# Fitting a nanobody to a flavin reductase family protein

This site on a flavin reductase family protein from Hyphomicrobiales poses a mixed chemical problem. Methionines and aromatic rings lie among basic side chains and exposed backbone, so a binder has to cover greasy surface while satisfying the polar groups beside it. All structures and binding effects here are model predictions, and experiments might show otherwise.

Target sequence: MTLAAQPALKSVASSDFKQAMRYLAGAVTIVTTGSGAERRGLTATAVCSLSADPPRVIACINRNGTTYEMISKSRKLGINILSAGHQSLAMRFAGMKDIGDVDRFDEGRWRTLTTGAPILDDALTAFDCTLNVAIDVGSHAIIVAEIVDIKNNSGGEPLLYMESAFKTIAPAEIRAAAAAMR

Starting nanobody: DVQLVESGGGLVQPGGSLRLSCAASGRTFSDHSMGWFRQAPGKEREFVVAITWDGNTNDAVSLEGRFTISRDNAKNTVYLQINSLRPEDTAVYYCASYPELDLWLSYDEPIKLYWGQGTLVTVSS

In silico complex, binder last:
Amino acid sequence: MTLAAQPALKSVASSDFKQAMRYLAGAVTIVTTGSGAERRGLTATAVCSLSADPPRVIACINRNGTTYEMISKSRKLGINILSAGHQSLAMRFAGMKDIGDVDRFDEGRWRTLTTGAPILDDALTAFDCTLNVAIDVGSHAIIVAEIVDIKNNSGGEPLLYMESAFKTIAPAEIRAAAAAMR
Amino acid sequence: DVQLVESGGGLVQPGGSLRLSCAASGRTFSDHSMGWFRQAPGKEREFVVAITWDGNTNDAVSLEGRFTISRDNAKNTVYLQINSLRPEDTAVYYCASYPELDLWLSYDEPIKLYWGQGTLVTVSS
Repeated sequence: MTLAAQPALKSVASSDFKQAMRYLAGAVTIVTTGSGAERRGLTATAVCSLSADPPRVIACINRNGTTYEMISKSRKLGINILSAGHQSLAMRFAGMKDIGDVDRFDEGRWRTLTTGAPILDDALTAFDCTLNVAIDVGSHAIIVAEIVDIKNNSGGEPLLYMESAFKTIAPAEIRAAAAAMR
Repeated sequence: DVQLVESGGGLVQPGGSLRLSCAASGRTFSDHSMGWFRQAPGKEREFVVAITWDGNTNDAVSLEGRFTISRDNAKNTVYLQINSLRPEDTAVYYCASYPELDLWLSYDEPIKLYWGQGTLVTVSS
């Protein structure tokens, strides 16, 4: 007779996880790396602060893509915080464009700061970073990035993502005017 | 495979309105957004508006609310209402179906979009 083992707690189903994650509102970023023809980047919301001293942020990046490989190789990255006007660019770096000879970096104005990582010139803010450590955890890595330069472009609204849709923050007077026009 | 058929395009005067339809048939996905893109002559195809399977809308910020999407799940059809038409709205309008984006999972491979054949909207006096 085989005794049943006491089961460890089971994780939720992946589909239940994905449904729940739709409600975690996130600031939309583009994580960039590499140089010249080897530039890579992807749209992500899995970015958060780690510490101020030293100045560090975390990004969770899928290990099965070319952006992760280039972060590991070049040991530098840009974290570009998007404004509401960057919705098209966010969609491009999320894989929404046609395949072929189109370069993701053909849209947007890209420059460099200190590390040589691509920095979006008109991002709401952008962090130019060196890779401190990458911690491989299954399908993803936790990227600890140390900020060595910053480009700010104050005055814009952030681009947000929630419920599988891009969102913006509307000023209260615009919201009130829209409601009154109904 | 999903098949998308647009209809409702035509010639309209500036200030007019049109309603486009996109009927989906074949294999459909409950985790897809459906929406509209447009392509003016000589320009890249651009996003207009989309709606999730549960009715949440995703508007192109640059188009400032002149484009309204709705969904009739019983008919597997999405509609695009275009109001206050301007000459710059002249384009081929494409219906699309695509997986809802999981931006929290950060992956850089292309996603597969399913496209209709397009319907022409011409705005001229």

Numbering is sequential along each chain, with no antibody scheme. The binder's CDR3 began with most of the contacts, reaching from the target's K18–R22 helix across T43 and T45 to T66, T67 and M96. Mutations always refer to the binder.

## 1. Y98P, E100M, L113I

The Y98P, E100M and L113I substitutions greatly reduced predicted affinity. Binder Y98 and L113 had rested against target M96, while E100 had paired with target R22 and hydrogen-bonded to S164. The variant had no reliable pose, so the damage could not be traced to particular contacts.

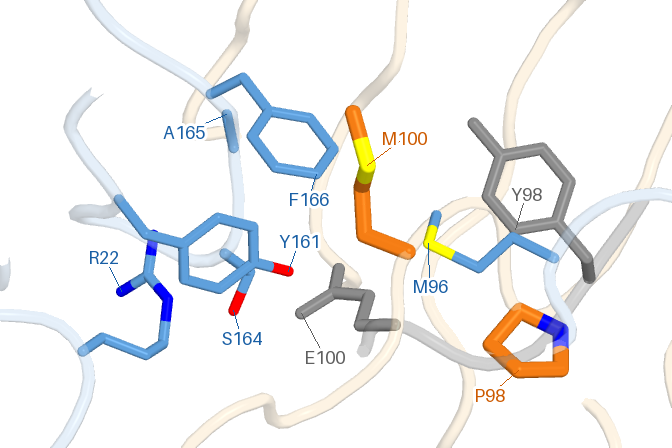
E100M and Y98P near target R22, M96 and S164, with old side chains gray, new ones orange and target residues blue. In every panel, a dashed line is a polar contact in that particular model; the text counts only contacts that most of the models share.

## 2. S106G

S106G was expected to leave binding as it was. Glycine gave up serine's hydrogen bond to the target's C60 backbone and its contact with I61, but kept the backbone bond to N62. The side chain seemed dispensable, though serine stayed for now.

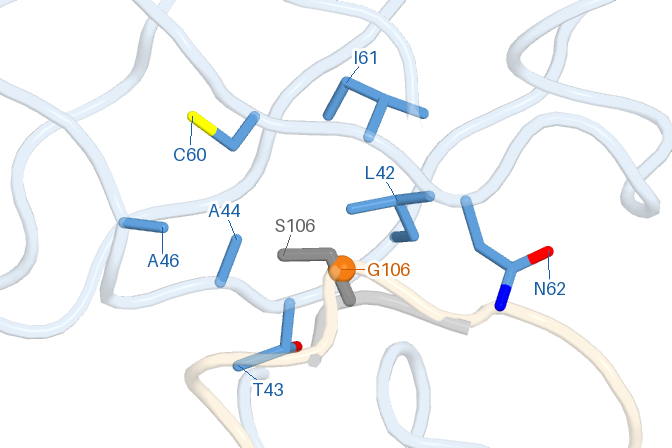
S106G beside target C60, I61 and N62.

## 3. L103S

For the L103S variant, predicted affinity declined. Leucine had nestled among target T43, T45, Y161 and F166, whereas serine turned to M21. Binder L105 took over T43 and Y161, but this apparently did not replace the lost nonpolar burial.

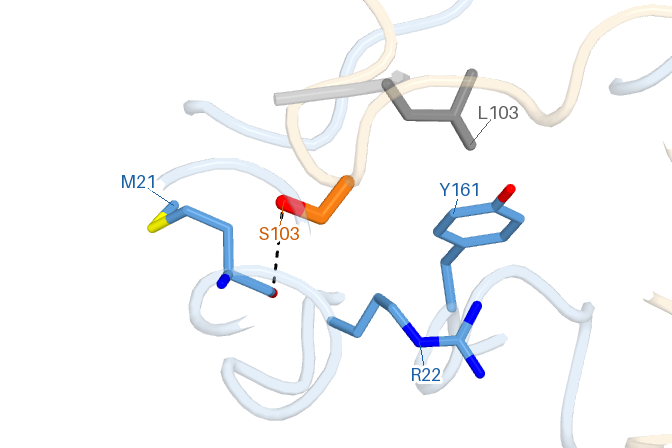
L103S near target M21, R22 and Y161, with the old binder laid onto the new pose.

## 4. W104F

With W104F, the binder outperformed the running best in prediction. Both rings touched target K18 and M21 and left the backbone bond to T45 intact, but phenylalanine exchanged R22 for F17. That aromatic contact may explain the gain, and F104 was carried forward.

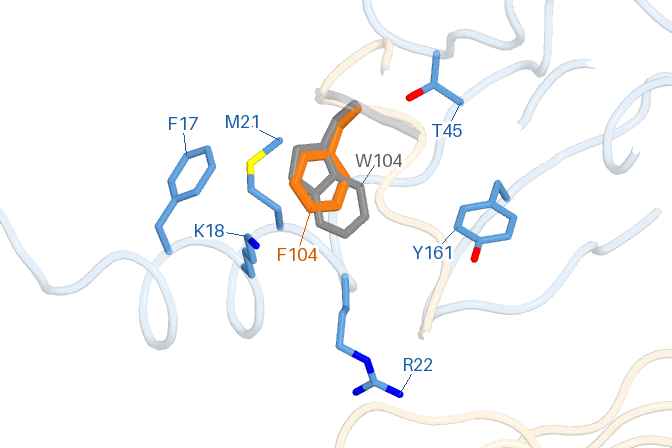
W104F among target F17, K18, M21 and R22.

## 5. S106G

S106G on the F104 background was a probable wash. Again the target's C60 and I61 contacts went and the N62 backbone bond survived. Binder W53 newly touched target Q19, with no evident benefit, and the running best stood.

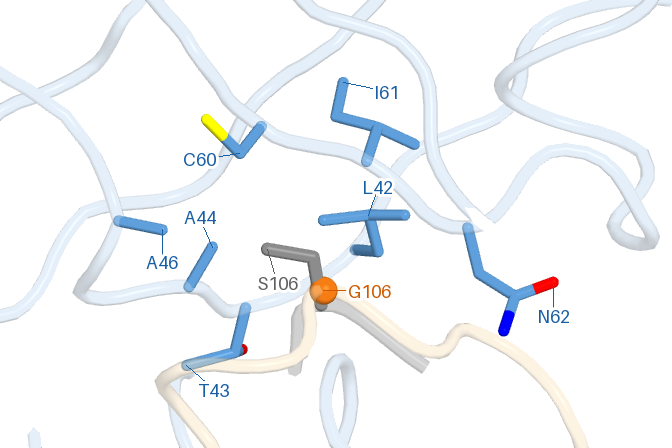
S106G near target A44, C60, I61 and N62.

## 6. T57Q, N58L, S106L

The T57Q, N58L and S106L substitutions sharply lowered predicted affinity. Q57 found no stable partner, L58 left target A165 and F166 for S88, M91 and K97, and L106 pressed against L42, A44, C60 and I61 without the N62 bond. The pose shifted, breaking salt bridges to target R22 and R92. Added nonpolar bulk may have displaced the binder.

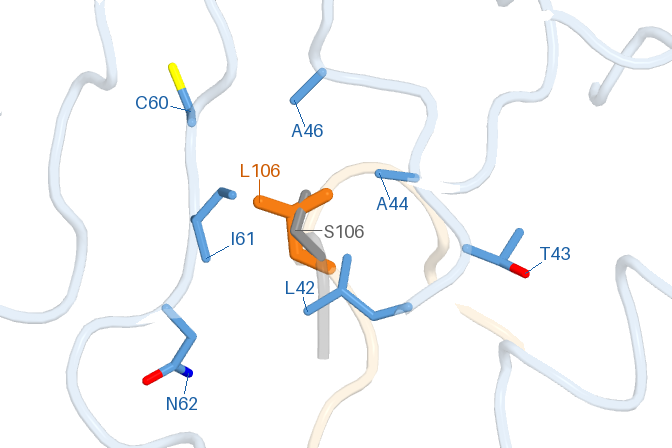
S106L among target L42, A44, C60 and I61.

## 7. L103Y

L103Y was expected to weaken binding. Like serine, tyrosine left the target's T43, Y161 and F166 for M21, and neighboring binder F104 lost K18 and M21. With both a smaller and a larger replacement faring poorly, this pocket appeared to favor leucine's shape and nonpolar character.

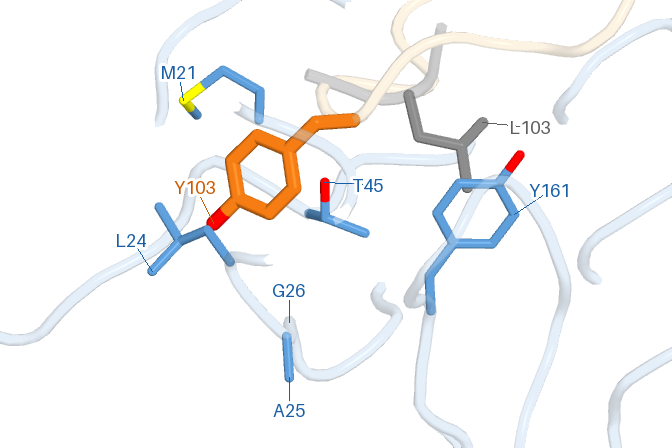
L103Y near target M21, T45 and Y161, with the old binder laid onto the new pose.

## 8. Y98W, D102Q, Y107S

For the Y98W, D102Q and Y107S variant, predicted affinity improved. W98 kept target M96 under a broader ring, Q102 stayed against K18 without the salt bridge, and position 107 remained marginal. Binder L103 gained target V28, and framework E44 and R45 reached V102 and I99. Wider packing may have helped, though no single mutation could be credited. All three were kept.

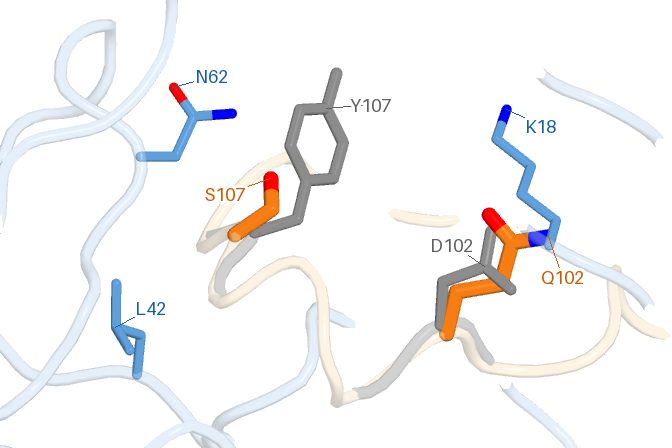
Y107S and D102Q near target K18, L42 and N62.

## 9. F104W

With F104W, the binder was predicted to perform like the running best. This time tryptophan matched phenylalanine's contacts with target F17, K18 and M21, suggesting that reaching F17 mattered more than which ring did it. F104 remained.

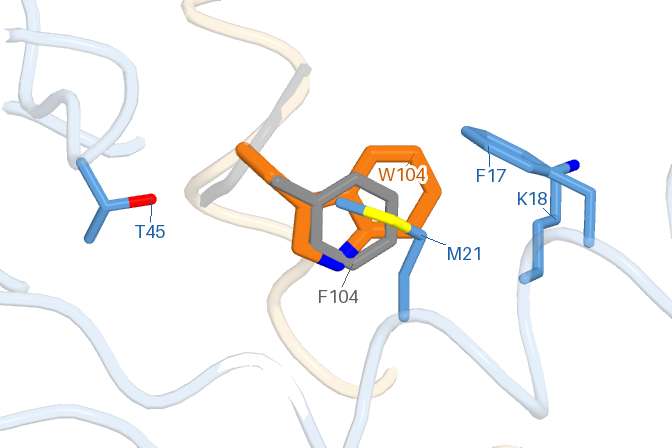
F104W beside target F17, K18, M21 and T45.

## 10. L101Y, F104Y, I111F

L101Y, F104Y and I111F together were a probable large impairment. Y101 abandoned target A94, M96, F166 and Y161 for K18, while Y104 traded F17, K18 and the T45 bond for R22, Y161 and S164. F111 kept M96 but lost the backbone bond to G95. The bulkier side chains probably disturbed the loop's fit at several anchors at once.

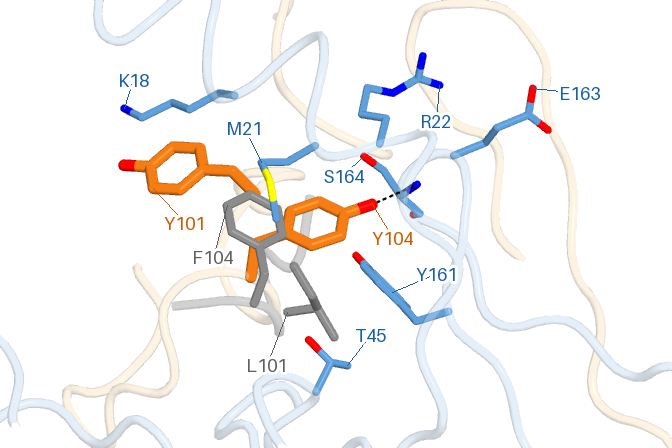
F104Y and L101Y near target K18, M21, R22 and Y161.

## 11. D59Y, F104D, S106R

The D59Y, F104D and S106R substitutions reduced predicted affinity. Y59 lost a backbone bond to target Q87, D104 lost F17 and K18, and R106 swung from C60 and I61 to A94. A carboxylate against target M21 was a plausible liability, but its effect was not isolated.

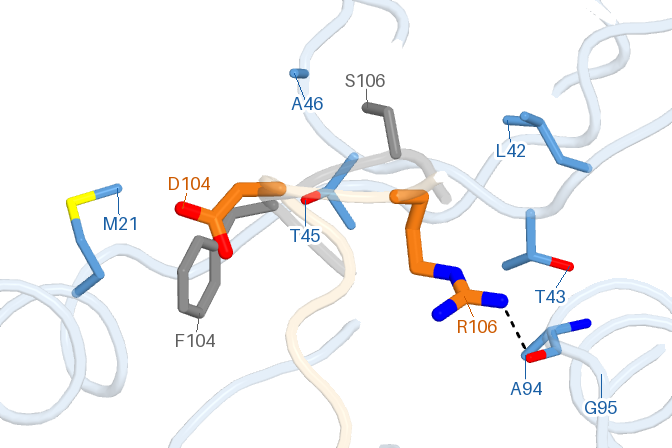
S106R and F104D near target M21, T45 and A94.

## 12. S106R, S107G, E109Y

S106R, S107G and E109Y were expected to weaken binding. Arginine again reached the target's A94 backbone, now giving up N62 as well as C60 and I61. Positions 107 and 109 only grazed the target before and after. Arginine may have been too long for this spot, and framework contacts with target I99 and V102 also disappeared.

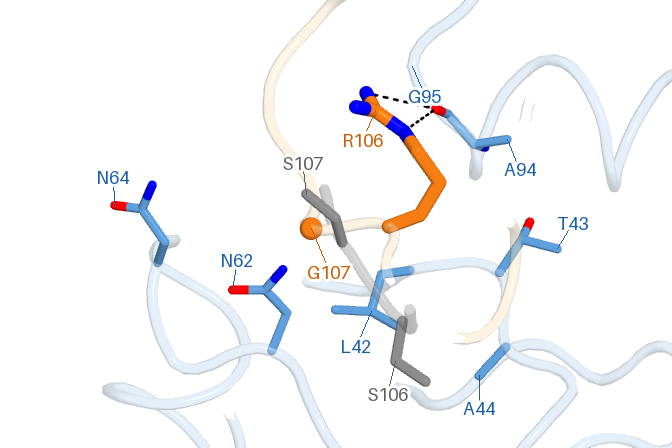
S106R and S107G near target L42, N62 and A94.

## 13. T52V, L103I, L105F

For the T52V, L103I and L105F variant, predicted affinity fell. V52 added target A165 and F105 added F17 and K18. I103 kept T43, Y161 and F166 but lost V28 and T45, including the backbone bond, and binder E100 lost its bridge to R22. The new packing apparently did not repay those losses.

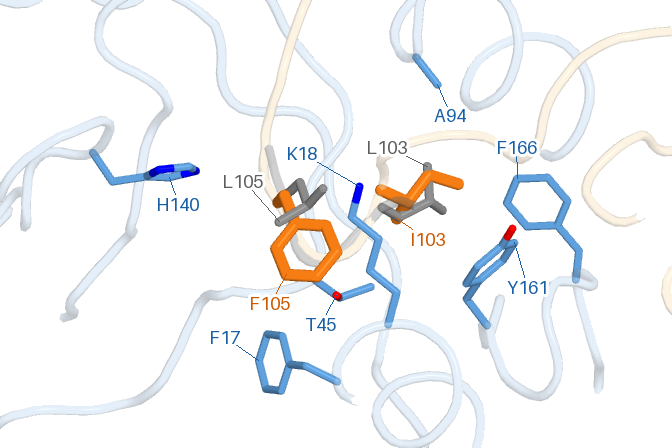
L103I and L105F near target F17, T45, Y161 and F166.

## 14. N58S, S106G, L113V

With N58S, S106G and L113V, the binder surpassed the running best in prediction. S58 exchanged a hydrogen bond to target Q87 for one to the F166 backbone, G106 held only N62, and V113 kept M96 while leaving D98. Framework F37 and F47 gained target M96 and S88, so smaller side chains may have allowed closer seating. S106G alone had been neutral, hinting that the other mutations or the combination mattered. All three were carried forward.

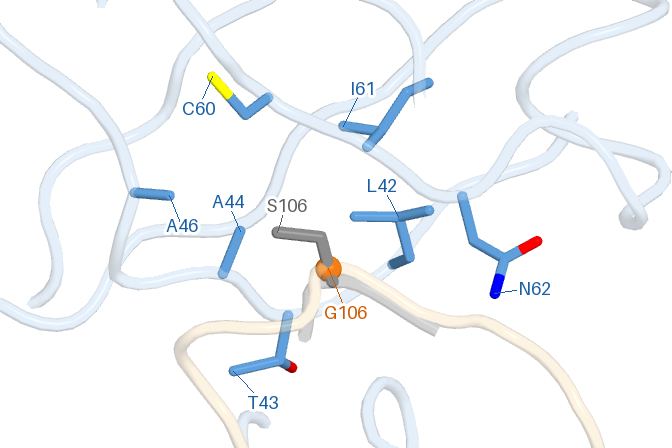
S106G beside target L42, C60, I61 and N62.

## 15. N56S, S58N, W98Y

N56S, S58N and W98Y were a probable impairment. S56 lost the bond to the target's E163 backbone, and N58 switched its bond from F166 back to Q87. Y98 touched M91 and M96 as tryptophan had. The two lost bonds to target backbone offered the clearest explanation, though framework packing also thinned.

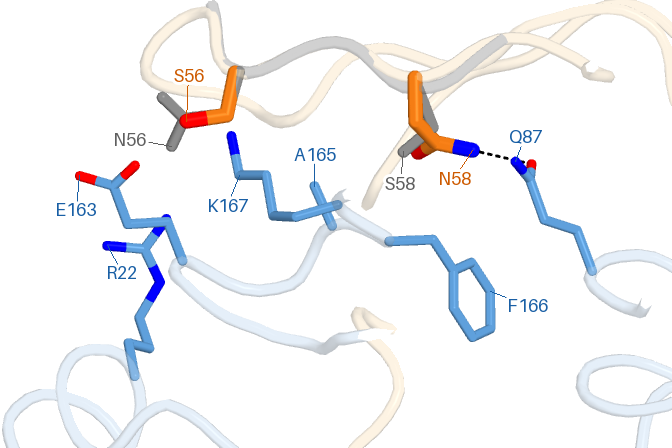
S58N and N56S near target Q87, E163 and F166.

## 16. S107D

The S107D substitution was predicted to be neutral for affinity. Aspartate settled against target N62, which serine had only brushed, while binder F37 lost M96. This position seemed tolerant, and serine stayed.

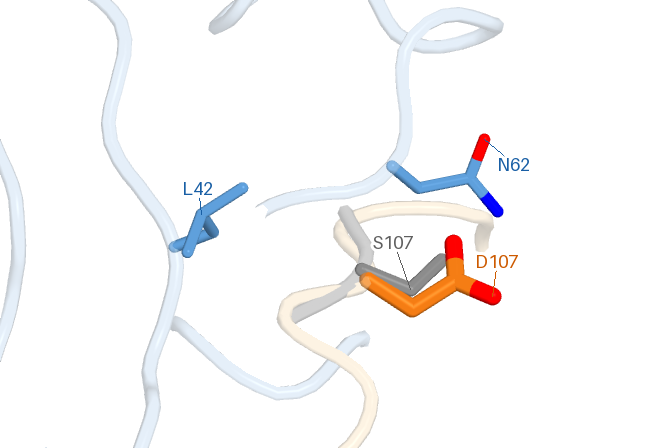
S107D near target L42 and N62.

## 17. N56T, E100V, L101P

N56T, E100V and L101P were expected to weaken binding. T56 lost the bond to the target's E163 backbone, V100 lost the R22 salt bridge and S164 hydrogen bond, and P101 no longer covered A94 and M96. Each removed a contact, so any could have contributed.

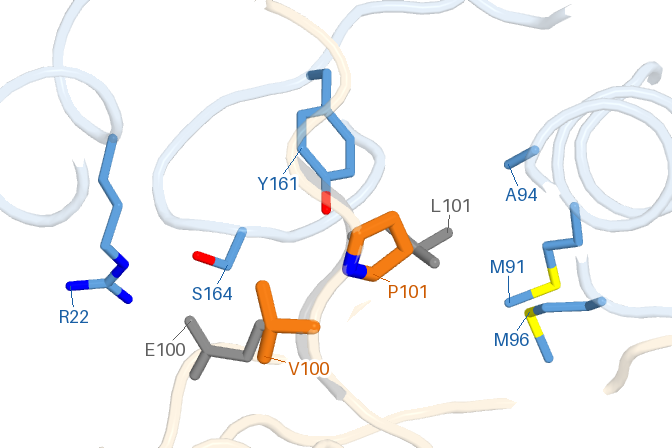
L101P and E100V near target R22, A94, M96 and S164.

## The final design and the target's preferences

Variant 14 was the overall best, carrying N58S, Y98W, D102Q, W104F, S106G, Y107S and L113V. Its predicted binding was far better than the start's, with a confidently modelled interface.

Final nanobody: DVQLVESGGGLVQPGGSLRLSCAASGRTFSDHSMGWFRQAPGKEREFVVAITWDGNTSDAVSLEGRFTISRDNAKNTVYLQINSLRPEDTAVYYCASWPELQLFLGSDEPIKVYWGQGTLVTVSS

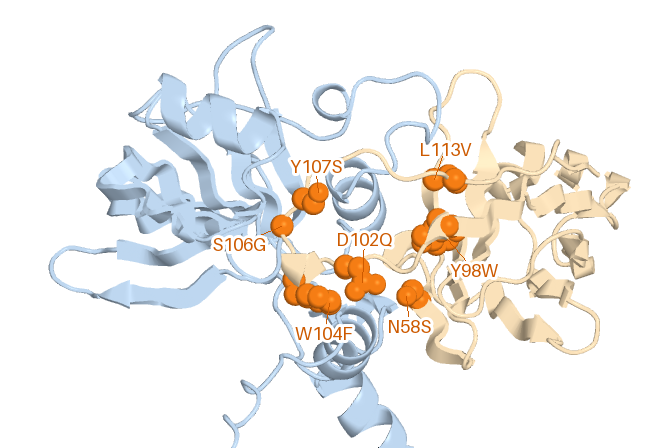
The final complex, with the target pale blue, the binder pale orange and side chains that differ from the start as orange spheres.

The predictions favored leucine at binder 103, among target V28, T43, T45, Y161 and F166, and phenylalanine or tryptophan at 104, reaching F17 and M21. Nonpolar side chains at binder 37, 98, 101, 111 and 113 surrounded target M96. Small residues suited 106, where the backbone supplied the bond to target N62, and 107 accepted serine or aspartate.

Around that core, the best design paired binder D54 and E100 with target R22, and D108 with T66 and T67, although none was tested alone. Binder N56 and S58 bonded to the target's E163 and F166 backbone. The predictions argued against replacing L103 and, less directly, against adding bulk at 101 or 106, stripping the acid from 100, or trading backbone hydrogen bonds for extra packing.